Interviewer: The target is a bacterial DUF5615 domain-containing protein, with this sequence: MRFLADENFPGLAVAALRSAGHDVLWICEASPGSSDQQVLQTASEERRILLTFDKDFGESAFRVGVSMSSGIILFRLPTPPASRVGSMLASRIAERRDWEGHFSVVESGRVRMRKLTAPS

The starting design is a 67-residue minibinder: SANPMTVADLIDEMIEVLRARRARDPGISDAQLRREFEEMLAIFKRMFGLTDDDEAEMYRDFDKFLQ

Computed backbone of the complex, before any changes:
């Protein structure tokens, strides 16, 4: 799958996702210091699923005003040990193939998902 | 998908954003919080296709949050 990882996403998780064969664009490498607006715009233009831990996502999405039709995965997990964060996040992402087009919240014991409305 | 998010789950997400906003700025006015709620609600309506009844429910929960 095609992902965009925001600047705060763990680099070891990006590496694990790439090792699993995913196409991951990481803001730390591509555009360090990008605003939330620029990140959301890039995800929309490149049709990438946004990976984030940012709990104030709703406010950020509003300020950008772009469609998030490709999908968003919000990780709401306790901080794992650094040595395990990459494999754990990659394993949680590997549990499903239907991330695209959904707003998804990944928690320790469940995944909650809601289909996004197609952009007008 | 196996675990659908409900309107109540979406409301909980909005309230968590507002709670974090208030924690960052304890002096924020109720009027400013309402403006930010309404901006976020407009986004959620577009993103998820919320109905007028869903919107009314979200306003009620926002009013409780202010109290």
């Amino acid at each position: 799958m095609r992902f965009l990882a925001d600047e705060n996403f763990p680099g070891l998780a990006v590496a694990a996702l790439r090792s699993a064969g995913h196409d991951v664009l990481w803001i730390c490498e591509a555009s360090p210091g990008s605003s939330d607006q620029q990140v959301l715009q890039t995800a929309s233009e490149e049709r990438r699923i946004l990976l984030t831990f940012d709990k104030d996502f709703g406010e950020s999405a509003f300020r950008v005003g772009v469609s998030m039709s490709s999908g968003i995965i919000l990780f709401r997990l306790p901080t794992p040990p650094a040595s395990r964060v990459g494999s754990m996040l990659a394993s949680r992402i590997a549990e499903r193939r239907d991330w695209e087009g959904h707003f998804s919240v990944v928690e320790s014991g469940r995944v909650r998902m809601r289909k996004l409305t197609a952009p007008s | 998908s196996a675990n659908p998010m409900t309107v109540a789950d979406l409301i909980d997400e909005m309230i968590e954003v507002l709670r974090a906003r208030r924690a960052r700025d304890p002096g924020i006015s109720d009027a400013q919080l309402r403006r930010e709620f309404e901006e976020m609600l407009a986004i959620f309506k577009r993103m998820f296709g919320l109905t007028d009844d869903d919107e009314a429910e979200m306003y009620r929960d926002f009013d409780k949050f202010l109290q």

What does the site look like?

Designer: The target offers strand residues, including Phe103, Arg112, Met113 and Arg114, a helix bearing Glu59, Phe62 and Arg63, and loop residues such as Arg76, Leu116 and Thr117. The binder meets them with its opening loop and first two helices. Every structure and effect on binding here comes from computation, not experiment. Each variant is compared with the parent sequence, meaning the best design so far.

Interviewer: What happens with Pro4Trp/Glu13Gln in the binder?

Designer: It is expected to hurt. Loop residue Pro4 only grazes target Met113, but Glu13, in the first helix, forms salt bridges with target Arg76 and Arg112. Losing that charge is a plausible cause, though the variant cannot be placed reliably and the tryptophan may contribute.

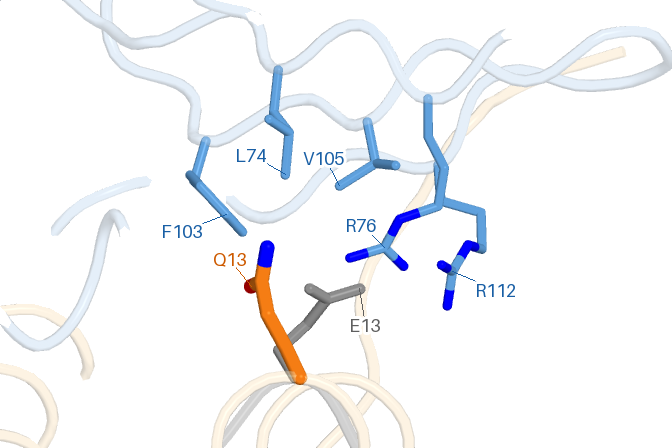
Glu13Gln is overlaid on the parent's pose near target Arg76 and Arg112, with the old side chain gray, the new one orange and target residues blue. In every panel, a dashed line is a polar contact in that particular model; the text follows the consensus of the predictions, so the two can differ.

Interviewer: And Asp9Asn/Glu39Trp?

Designer: This pair is expected to hurt badly. Binder Asp9 pairs with target Arg112, while Glu39, in the second helix, has no lasting contact. The variant's position is uncertain, so neutralizing Asp9 and adding bulk at 39 both remain suspects.

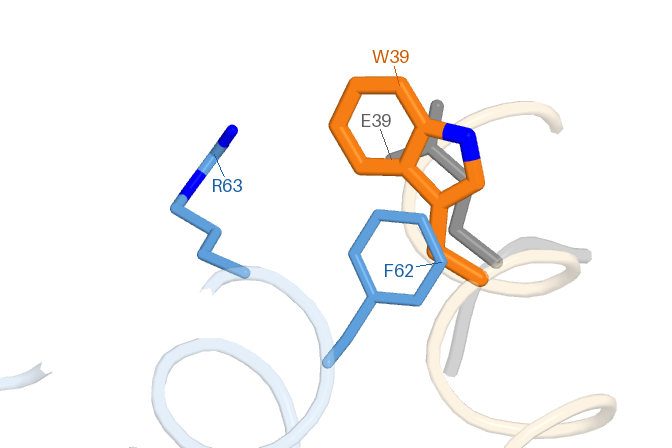
Glu39Trp is overlaid on the parent's pose near target Phe62 and Arg63.

Interviewer: What about Met5Glu/Leu10Gln?

Designer: Predicted binding is hurt severely. Binder Met5 nestles among target Phe103, Arg112, Met113 and Arg114, with a backbone hydrogen bond to Met113, and binder Leu10 rests against Arg114. No dependable complex emerges, but polar replacements probably suit this packing poorly.

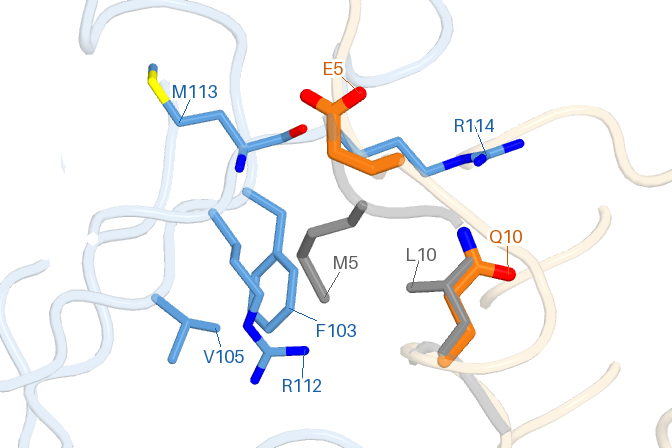
Met5Glu/Leu10Gln is overlaid on the parent's pose near target Phe103, Met113 and Arg114.

Interviewer: How does Met5Trp/Thr6Glu fare?

Designer: It too is expected to hurt greatly, and its placement is unclear. A rigid tryptophan may not fit where flexible methionine does. Binder Thr6 only brushes target Arg114, but its replacement could share the blame.

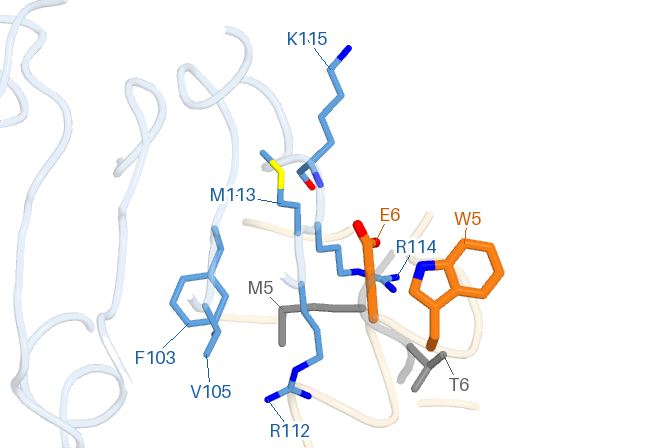
Met5Trp/Thr6Glu is overlaid on the parent's pose near target Phe103, Val105 and Arg114.

Interviewer: What does Phe48Asp do?

Designer: It is expected to hurt. Phe48, ending the binder's second helix, lies against target Phe103, Arg114 and Leu116. The variant has no trustworthy pose, but a small, charged aspartate presumably cannot replace the ring's hydrophobic packing.

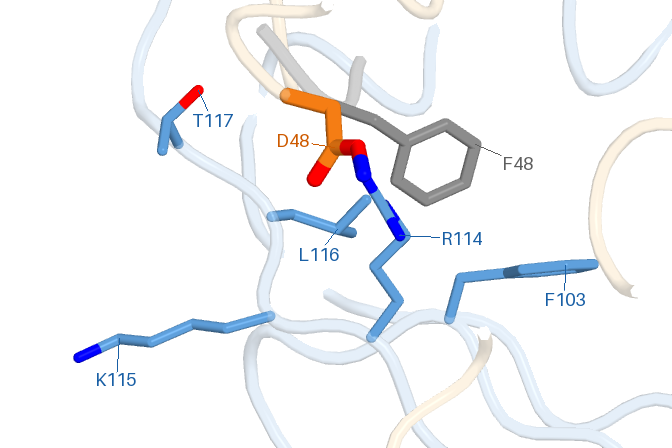
Phe48Asp is shown with target Phe103, Arg114 and Leu116.

Interviewer: And Leu10Tyr/Glu13Arg?

Designer: Together they are expected to hurt a great deal. The variant's geometry is unresolved. Arginine may be repelled by target Arg76 and Arg112, the partners of binder Glu13, and tyrosine may crowd target Arg114 where leucine fits.

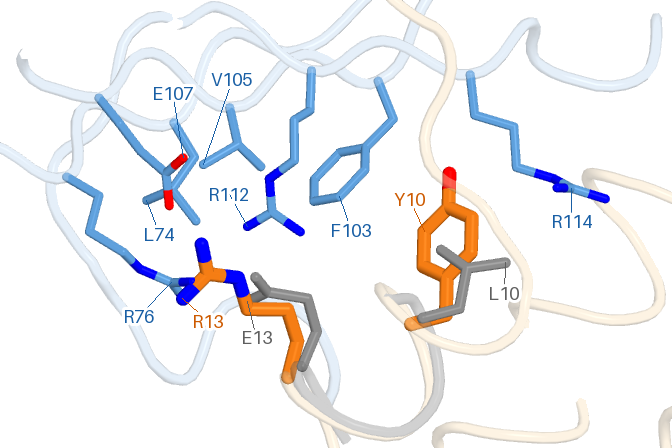
Leu10Tyr/Glu13Arg is overlaid on the parent's pose near target Arg76, Arg112 and Arg114.

Interviewer: What about Glu39Ser?

Designer: Essentially no change is expected. Neither side chain keeps a contact with the target, and the starting design remains the parent sequence.

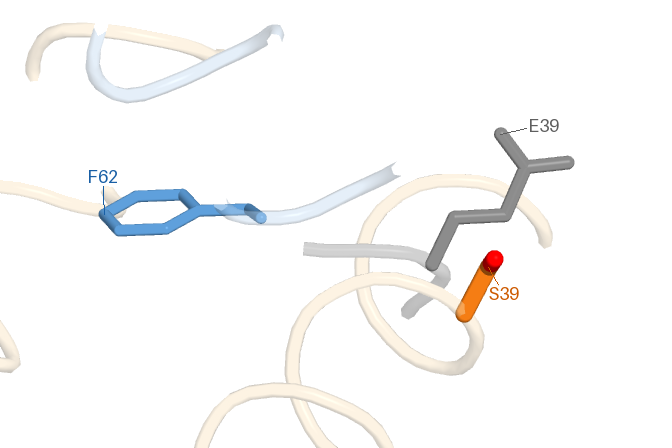
Glu39Ser is shown with target Phe62.

Interviewer: How does Ile43Asn fare?

Designer: It is expected to help. In the binder's second helix, isoleucine leans on target Phe62. Asparagine instead hydrogen bonds to the backbone of target Phe62 and Arg63 and sits against Gly65, so satisfying backbone polar groups may explain the gain. Binder Glu13 also reaches Phe62, although binder Arg21 and Arg24 come near the like-charged Arg63. This variant becomes the parent sequence.

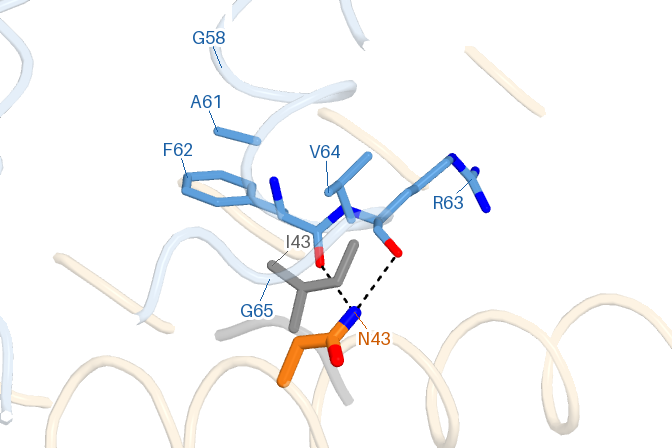
Ile43Asn is shown with target Phe62, Arg63 and Gly65.

Interviewer: And Thr6Ser?

Designer: Predicted binding stays about level. Either loop residue only skims target Arg114, so threonine's methyl group seems unimportant. Thr6 stays.

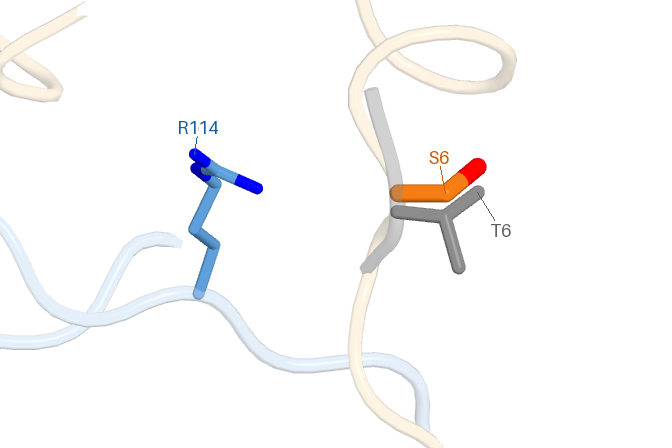
Thr6Ser is shown with target Arg114.

Interviewer: What happens with Ala20Arg/Phe44Ile?

Designer: The pair is expected to help. Ala20, in the binder's first helix, has no stable partner, whereas arginine reaches target Asp56 and Glu59 to form salt bridges. Binder position 44 contacts target Phe62 before and after, while binder Val17 loses touch with that ring. The salt bridges are an appealing explanation, but neither replacement appears alone. Both enter the parent sequence.

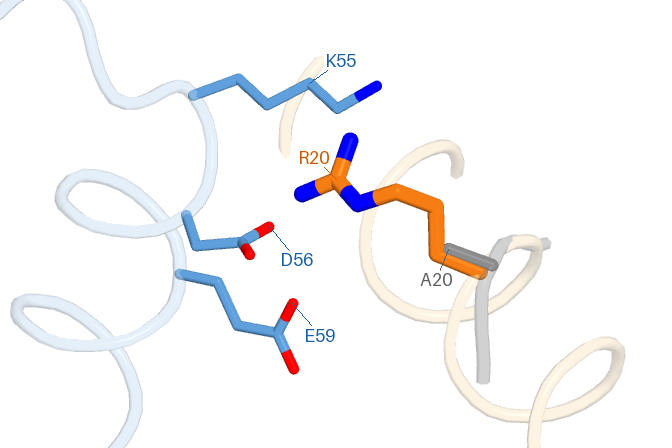
Ala20Arg is shown with target Lys55, Asp56 and Glu59.

Interviewer: What about Asp63Glu?

Designer: It is expected to be neutral. This position in the binder's third helix makes no sustained target contact with either acid, and the replacement is not kept.

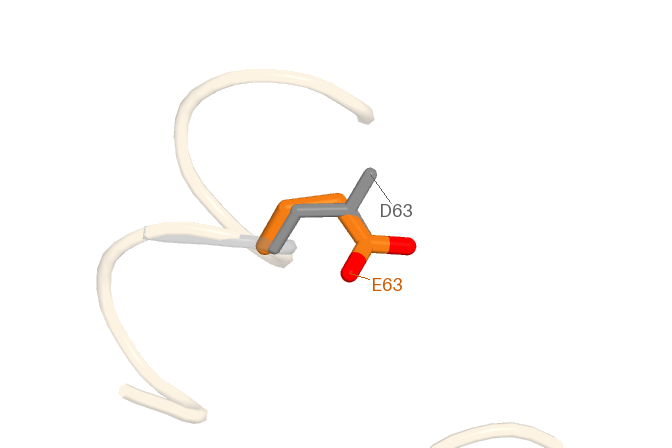
Asp63Glu is shown with no target residue close enough to draw.

Interviewer: And Pro4Asp/Ile44Met?

Designer: Little difference is expected. Where proline grazes target Met113, aspartate makes a backbone hydrogen bond with it and rests on target Arg112. Binder Met44 keeps the contact with target Phe62, which binder Phe48 now shares. The added contacts bring no evident gain, so the parent sequence stands.

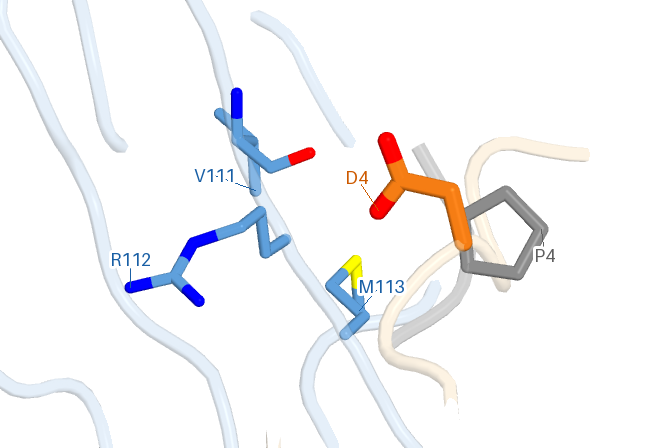
Pro4Asp is shown with target Val111, Arg112 and Met113.

Interviewer: What does Ala2Glu/Met47Asn do?

Designer: That variant is expected to hurt. Binder position 2 has no persistent contact either way. Met47, in the second helix, covers target Phe62 and Leu116; asparagine turns to target Met68 instead, keeping the backbone hydrogen bonds to Thr117. Binder Asn43 also leaves target Gly65. Lost hydrophobic packing is the likelier cause, though Glu2 cannot be excluded.

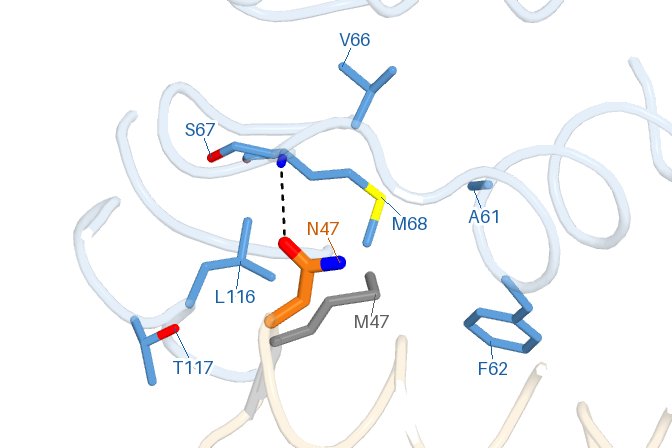
Met47Asn is shown with target Phe62, Met68, Leu116 and Thr117.

Interviewer: How about Met40Tyr?

Designer: It is expected to hurt sharply. In the binder's second helix, methionine lies against target Phe62 and Arg63, while tyrosine retains only Phe62. Binder Glu13 also loses its Phe62 contact and its salt bridge to target Arg112, suggesting that the ring disturbs the wider fit.

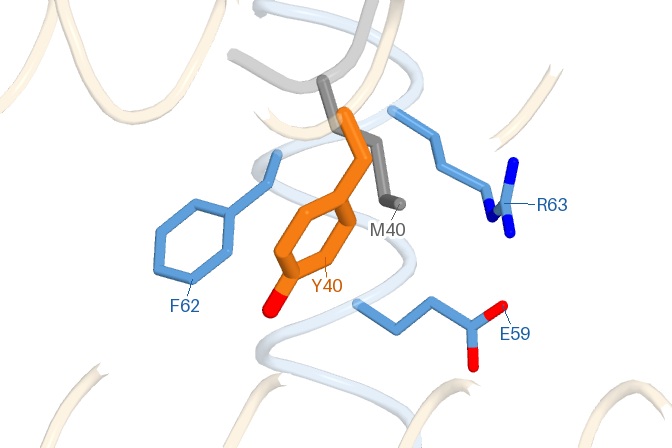
Met40Tyr is shown with target Glu59, Phe62 and Arg63.

Interviewer: And Val17Tyr?

Designer: This replacement is expected to hurt. Valine, in the binder's first helix, touches target Glu59; tyrosine adds packing and a hydrogen bond with target Arg63. However, binder Glu13 leaves target Phe62 and approaches the like-charged Glu59, while binder Arg24 trades Glu59 for target Asp56. Those shifts may outweigh the new contacts.

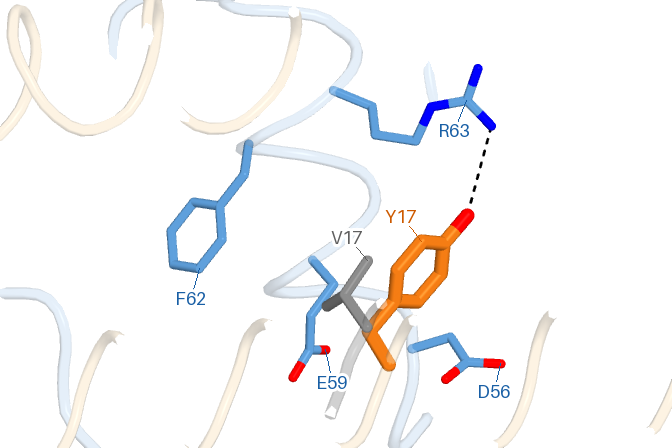
Val17Tyr is shown with target Asp56, Glu59, Phe62 and Arg63.

Interviewer: What about Val17Lys?

Designer: Lysine is expected to hurt badly. Like valine it lies against target Glu59, without forming a salt bridge. The contacts do not explain so large a loss, though both replacements here hint that a compact nonpolar residue fits best.

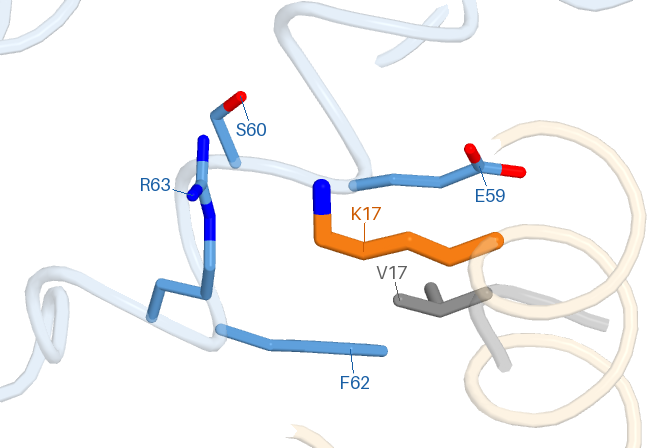
Val17Lys is shown with target Glu59, Phe62 and Arg63.

Interviewer: How does Met14Leu fare?

Designer: It is expected to help. Met14, in the binder's first helix, has no regular target contact, and leucine only brushes target Phe62. The benefit may be indirect, since binder Val17 regains Phe62 and binder Arg20 settles against target Lys55. Leu14 is carried forward.

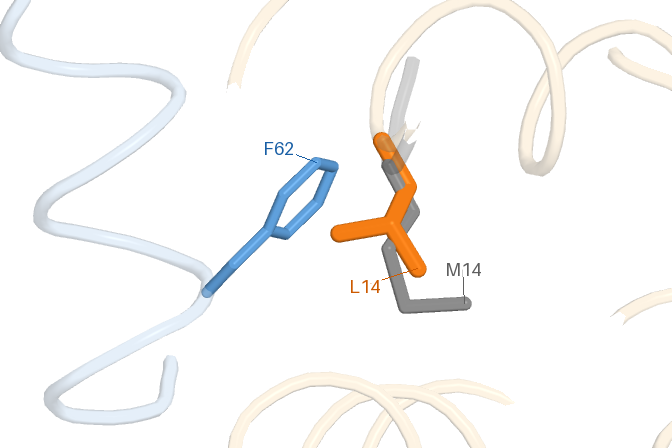
Met14Leu is shown with target Phe62.

Interviewer: Which design is best overall?

Designer: The one carrying Met14Leu/Ala20Arg/Ile43Asn/Phe44Ile, whose predicted binding is far better than the start's, with a confidently modelled interface: SANPMTVADLIDELIEVLRRRRARDPGISDAQLRREFEEMLANIKRMFGLTDDDEAEMYRDFDKFLQ

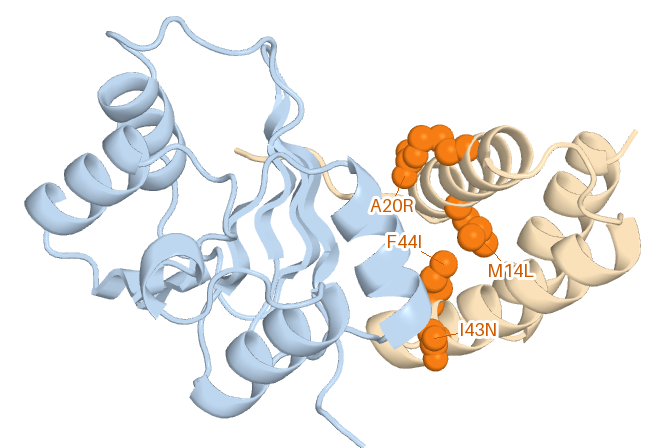
The whole final complex is shown with the target pale blue, the binder pale orange and side chains that differ from the start as orange spheres.

Interviewer: So what does this target want from a binder?

Designer: The predictions favor hydrophobic packing against the target's strands, from binder Met5, Leu10 and Phe48, alongside acids at binder positions 9 and 13 facing the target's Arg112 and Arg76 patch. Around target Phe62 they favor nonpolar binder residues: Leu14, compact Val17, flexible Met40 and Met47, and isoleucine or perhaps methionine at 44. They also favor binder Asn43 for hydrogen bonds to the target backbone, and arginines at 20 and 24 opposite target Asp56 and Glu59.

They disfavor tyrosine at binder position 17 or 40, lysine at 17 and aspartate at 48. Paired replacements argue, less directly, against removing the acids at 9 and 13, making 5, 10 or 47 polar, or putting large rings at 5 or 10.